Mutating a minibinder against a DUF6985 domain-containing protein

The binder covered a patch made of one helix face, the neighbouring strands and nearby loops of the DUF6985 domain-containing protein from Enterocloster clostridioformis. The starting design, a 71-residue minibinder, met this surface with its first and third helices. All structures and effects on binding described here came from computational prediction, not from laboratory measurement.

Target sequence: MNSNEIEDMSITIKMFGRQYTISLIFRLRENAGSACITPEMVAAAKKFSENINVKIAEATTAIRHFYETEVKDRAEDGFCEYSKLCTSADLCKVVKPSRIYIDDVNDGNTSEVFLGFIFECSWNKDGFAIRYDSDGNIVGVGTAAIME

Starting binder: SKLTPREEIRAVARLVFGLLAALIYPEPPEAYRELYAELAEVVEKSKSKKGYEKVLEELEKMFEEYLKKNQ

Computed backbone of the complex, before any changes:
Amino acid sequence: MNSNEIEDMSITIKMFGRQYTISLIFRLRENAGSACITPEMVAAAKKFSENINVKIAEATTAIRHFYETEVKDRAEDGFCEYSKLCTSADLCKVVKPSRIYIDDVNDGNTSEVFLGFIFECSWNKDGFAIRYDSDGNIVGVGTAAIME
Amino acid sequence: SKLTPREEIRAVARLVFGLLAALIYPEPPEAYRELYAELAEVVEKSKSKKGYEKVLEELEKMFEEYLKKNQ
């Protein structure tokens, strides 16, 4: 088995006017040396969690913006029922949170801790993701491929 | 120590996620004291303890902050 993920906890959060149980996952990359949880990963995760309600609000805004700019105009006729998302709570019709990754990128020249807030969504079977740097700033929005 | 590297990583992950869950969805502090003590002891006994010293310091700070907020 080649597993780079350690899932030990599920937590309950409130988002889109609903409660969701999601997983917290460290992704440990073995190809760049010893795979371990680092103080930097812990610090980034702590910072994110201390501001979790702010992060949820920011994520909601980013998802709504992405949907309105990248999704609804490409939707075929049957998807237009979601084109009028009047409130952030309406997002529950098209997207739900799934997991949070704490991850590290090591390319030999830089080592960068980042986080991913991962969602299941109606417009892409591979999901939707928001990537954050170690300080919790959004640095990418798109499919789960941005977590690569 | 008596732990494999994967068991040590899992113990640290459980400590981190346990404290993060408390920041997100707090329970009475008593629910976390025993968990923290058990997992911290596992890590303390590991052969990787020295490598985890800074991680353990961060976890201790997280736990102390949680206790202060939920006294």

Target residues are marked as such below, and all others belong to the binder. In helix 1, F17 lay against target M9, L24, I25, F26 and I102, while helix 3 ran past target P39, V42 and K46. Each round mutated the reference, meaning the best design so far, and was compared with it.

Round 1 made R10H and V12F in helix 1, where R10 formed a salt bridge with target D8 and V12 rested on target I37. The variant was predicted to bind worse. It could not be placed reliably on the target. Histidine is shorter than arginine and mostly neutral, and phenylalanine is much bulkier than valine, so lost charge pairing or crowding could have been responsible.

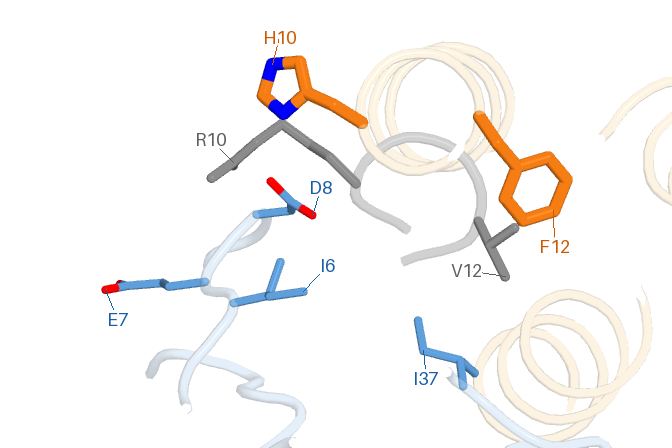
R10H and V12F near target D8 and I37, with old side chains gray, new ones orange and target residues blue. Only one of the repeated predictions is pictured each time, with dashes for its possible hydrogen bonds; a bond that most other predictions lack is treated as absent in the text.

Round 2 made M62Q in helix 3, where methionine lay against target K46. The predicted outcome was a gain in binding, and the variant became the reference. Glutamine kept that packing and added a hydrogen bond to the lysine, probably because it has similar reach but ends in an amide. Other contacts shifted too, including the loss of a salt bridge between E65 and target K46.

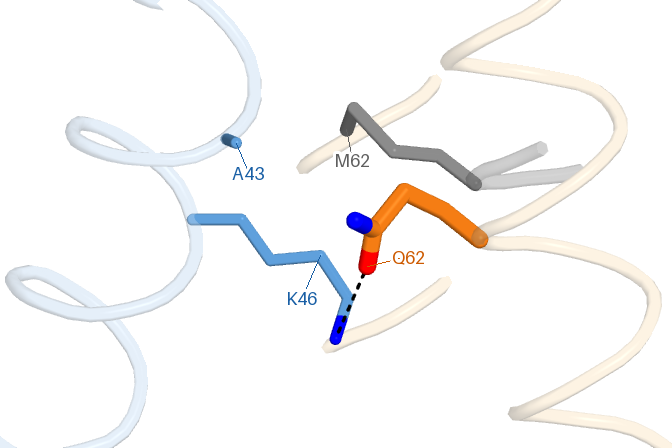
M62Q beside target A43 and K46.

Round 3 made Q62L, replacing the glutamine that hydrogen-bonded to target K46. The modelled hold on the target was far looser, and no trustworthy pose emerged. Leucine cannot accept a hydrogen bond, but methionine had managed without one, so leucine's shorter, branched shape may also have mattered.

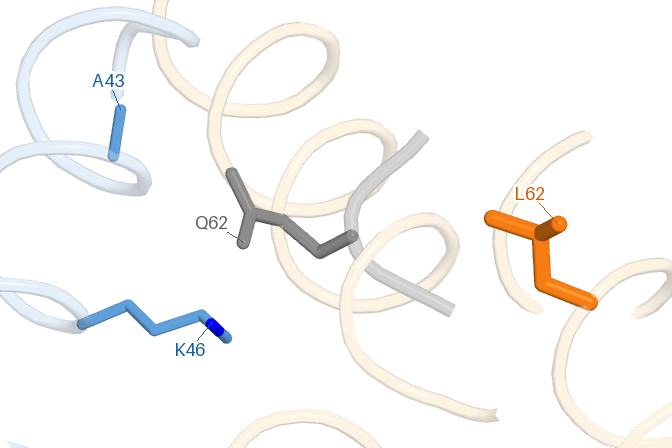
Q62L beside target A43 and K46.

Round 4 paired G51E and E58V in helix 3. G51 grazed target C36 and I37, and E58 packed against target P39 and V42. The variant was expected to bind much more weakly than the reference. Its placement was uncertain. Glutamate may have lacked room where glycine had been, or valine, a poorer helix former, may have fallen short of the target.

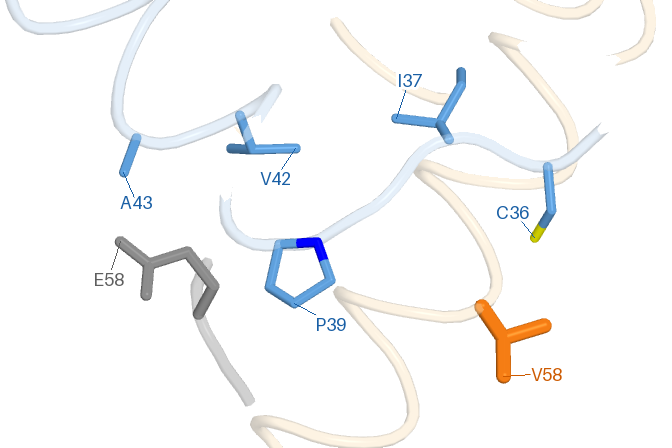
E58V with target P39, V42 and A43.

Round 5 combined L20T and Q62I. L20, in helix 1, touched target V42 and K46, and Q62 bonded to that same lysine. The prediction was a large loss in affinity, with no dependable pose. Threonine offered less nonpolar surface and isoleucine removed the amide, so either could have weakened the grip around target K46.

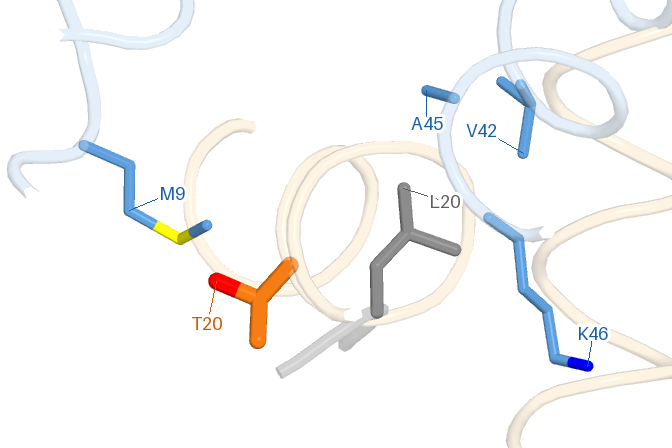
L20T with target V42, A45 and K46.

Round 6 made R14L and K54M. R14 in helix 1 only brushed target D8, and K54 in helix 3 leaned on target P39. This variant was computed to bind far worse and did not settle convincingly on the target. Both mutations removed positive charge facing an acidic protein, a possible cause, though the modest original contacts did not explain so large a drop.

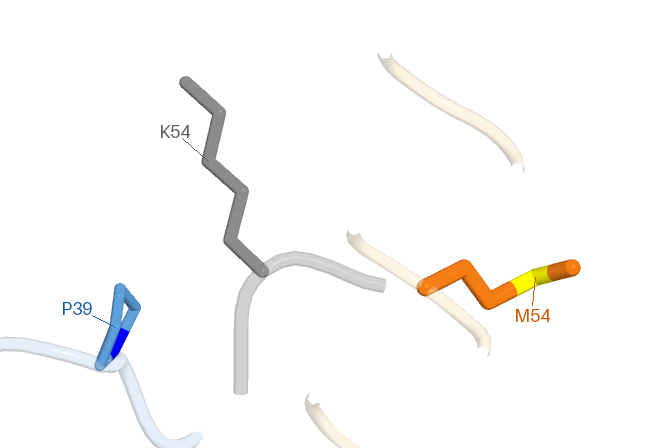
K54M next to target P39.

Round 7 tried L20Q and Q62E, again changing the leucine on target V42 and K46 and the glutamine bonded to target K46. The predicted result was a large loss of binding, with the pose left in doubt. Glutamate could in principle pair with lysine, but any such benefit did not rescue a variant that also put a polar amide into a nonpolar contact.

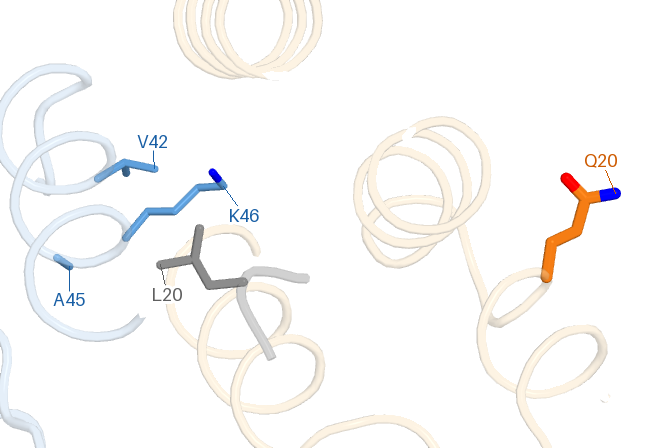
L20Q with target V42, A45 and K46.

Round 8 made L20I and I24V in helix 1. L20 sat on target V42 and K46, and I24 on target S49. The modelled hold became tighter, and both mutations were carried forward. I20 kept both of leucine's partners, V24 touched target E50 as well as S49, and A13 eased away from target D8 and F26. The reshaped nonpolar pair may have fitted the target helix better, though neither mutation was tested alone.

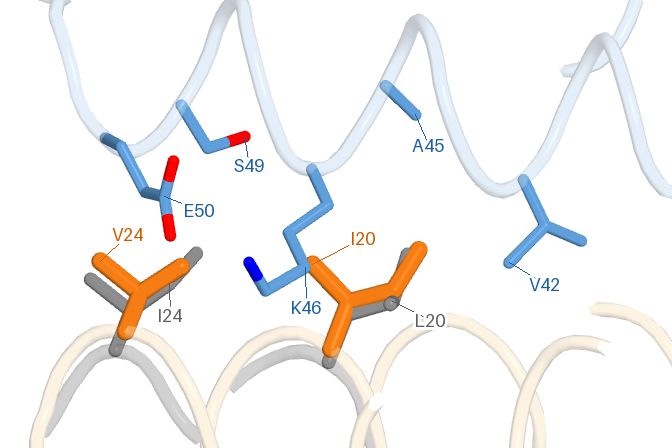
L20I and I24V along target V42, K46, S49 and E50.

Round 9 made A13S in helix 1 and G51A in helix 3. A13 lightly touched target F26 and I37, while G51 by then had no consistent partner. Binding was expected to be stronger, and this variant became the reference. S13 formed a hydrogen bond to target D8, and A51 still made no steady contact. The small hydroxyl may have anchored helix 1, or alanine may have steadied helix 3, so the credit could not be divided.

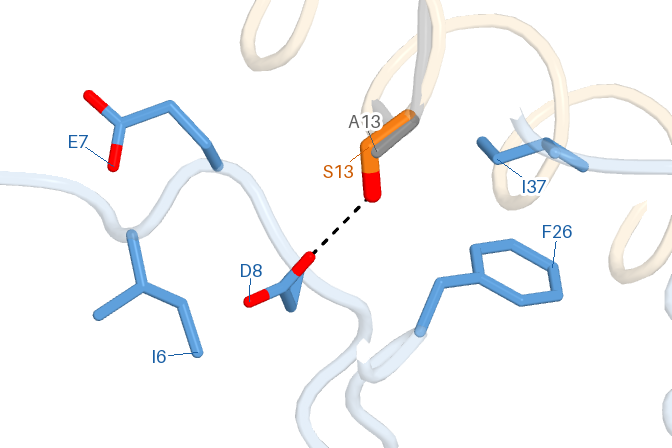
A13S among target D8, F26 and I37.

Round 10 made I20S alone, at the residue packed against target V42 and K46. The binder showed a large computed loss in affinity and had no reliable pose. Serine presumably left the valine and the lysine's hydrocarbon stem uncovered. This agreed with the threonine and glutamine variants and isolated position 20 as favoring a sizeable nonpolar side chain.

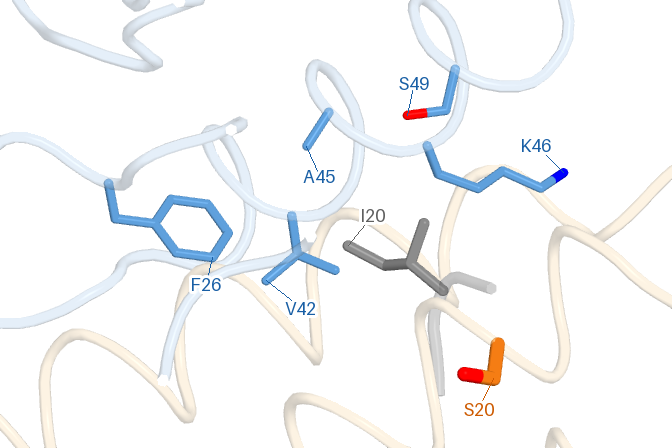
I20S with target V42, A45 and K46.

Round 11 made I9L in helix 1 and S48K in a loop. I9 contacted target L28, and S48 skimmed target C36. The variant was predicted to bind about equally, so the reference was kept. L9 touched target I6 as well as L28, while K48 only grazed target A35 and C36. A similar hydrophobe and a peripheral lysine apparently changed little.

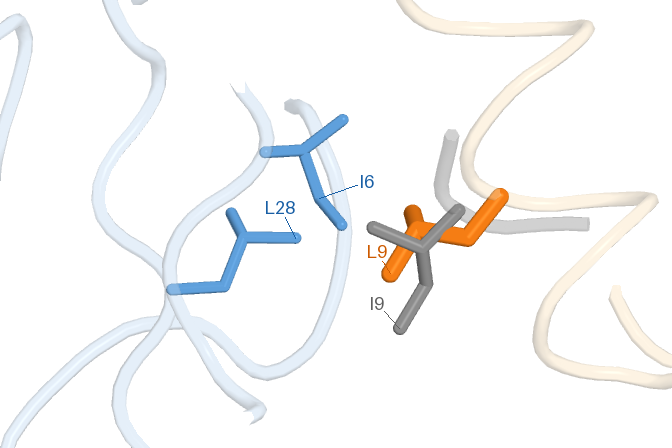
I9L with target I6 and L28.

Round 12 made I9V and S13N, where I9 lay on target L28 and S13 hydrogen-bonded to target D8. The predicted outcome was a loss of binding. V9 touched target I6 instead of L28, N13 packed against target I6 and F26 without the hydrogen bond, and V16 picked up target I37. The new packing apparently did not make up for what was lost at one or both positions.

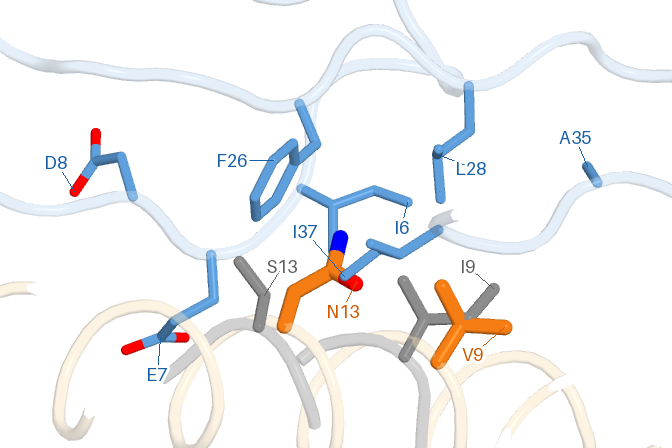
S13N and I9V with target I6, D8, F26 and L28.

Round 13 returned to Q62L on the updated reference, in which Q62 still bonded to target K46. The modelled hold was far looser. This time the pose could be read: L62 packed against the lysine without a hydrogen bond, and L23 lost its own contact with that residue. Packing by leucine thus seemed a poor substitute for glutamine's reach and polar tip.

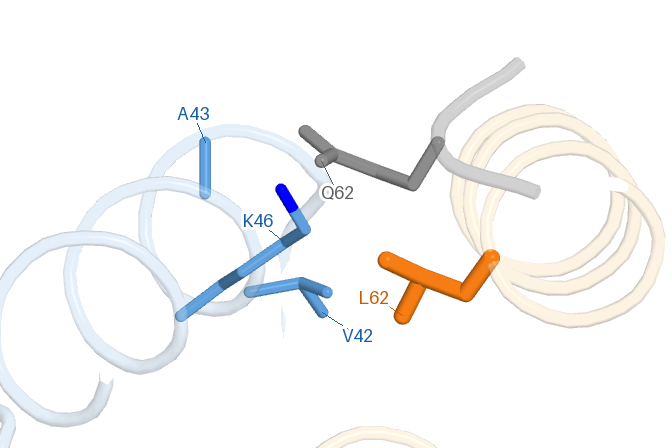
Q62L with target V42, A43 and K46.

Round 14 combined V16N and Q62D. V16, in helix 1, packed against target F26 and V42, and Q62 held target K46. Much weaker binding was expected, and no credible pose was found. Asparagine put a polar group between two hydrophobic residues, while aspartate may have been too short to reach the lysine despite its complementary charge.

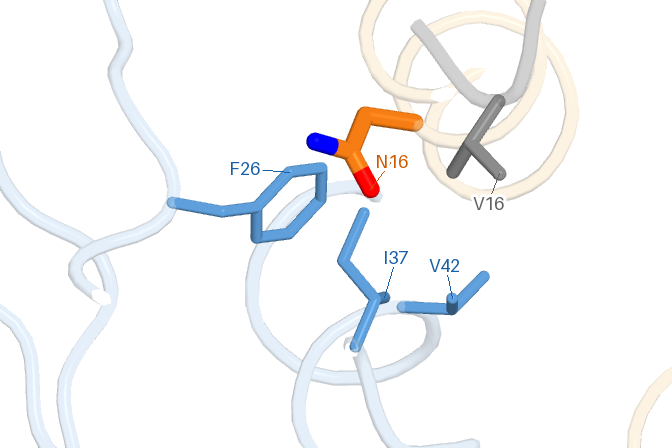
V16N with target F26, I37 and V42.

Round 15 made L23F and K54I. L23, in helix 1, touched target K46, and K54 lay on target P39. The prediction was a large loss in affinity, with the binder's position unresolved. The aromatic ring may have crowded the target helix. Alternatively, as in round 6, the lysine at position 54 may have been missed, though it was never changed alone.

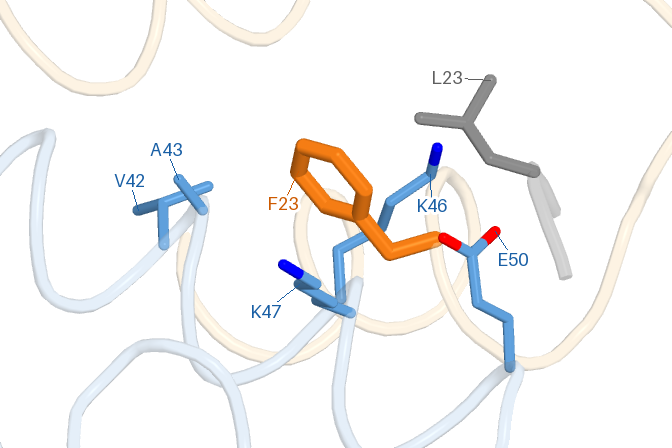
L23F near target K46, K47 and E50.

Round 16 paired V12T with Q62L. V12 made slight contact with target I37, and Q62 bonded to target K46. The variant was computed to bind far worse. T12 grazed target I37 as valine had, L62 packed on target K46 without the hydrogen bond, and I20 gained target A45. Q62L was the likely cause, since it had done similar damage alone.

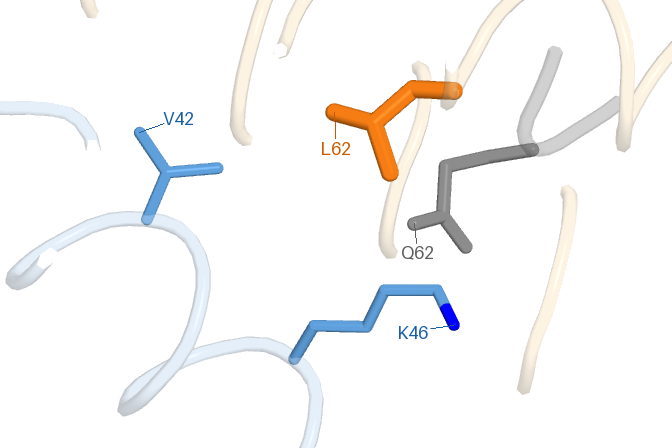
Q62L with target V42 and K46.

The best design overall came from round 9 and carried A13S, L20I, I24V, G51A and M62Q. Its interface was modelled with confidence, and it was predicted to bind far better than the start.

Final binder: SKLTPREEIRAVSRLVFGLIAALVYPEPPEAYRELYAELAEVVEKSKSKKAYEKVLEELEKQFEEYLKKNQ

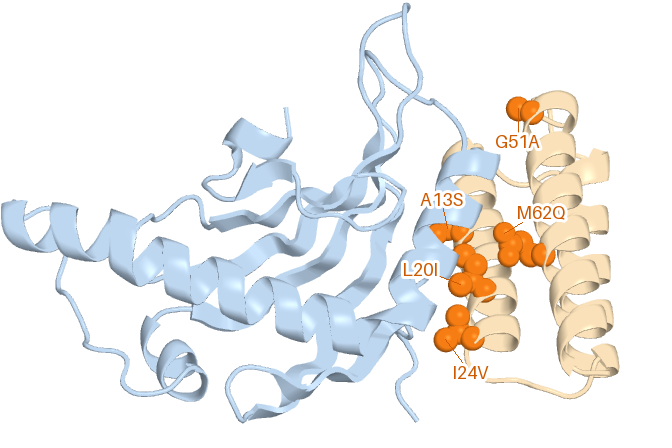
The final complex, with the target pale blue, the binder pale orange and side chains that differ from the start as orange spheres.

For this target, the predictions favored a nonpolar centre with well-placed polar contacts beside it. F17 lay across the target strands and V16 covered target F26 and V42, although F17 was never varied and V16 only in a pair. In helix 3, K54, V55, E58 and L59 together covered the stretch from target I37 to V42.

The clearest preferences surrounded target K46: an aliphatic residue such as isoleucine at position 20, and glutamine at 62 to pack against the lysine and hydrogen-bond to it. Evidence from paired mutations also favored a small serine at 13 facing target D8, valine at 24, alanine at 51, and isoleucine or leucine at 9 to reach target L28. The predictions argued most directly against serine at 20 and leucine at 62. More tentatively, they disfavored other polar residues at 16 or 20, isoleucine or acids at 62, aromatic bulk at 12 or 23, and the removal of positive charge at 10, 14 or 54.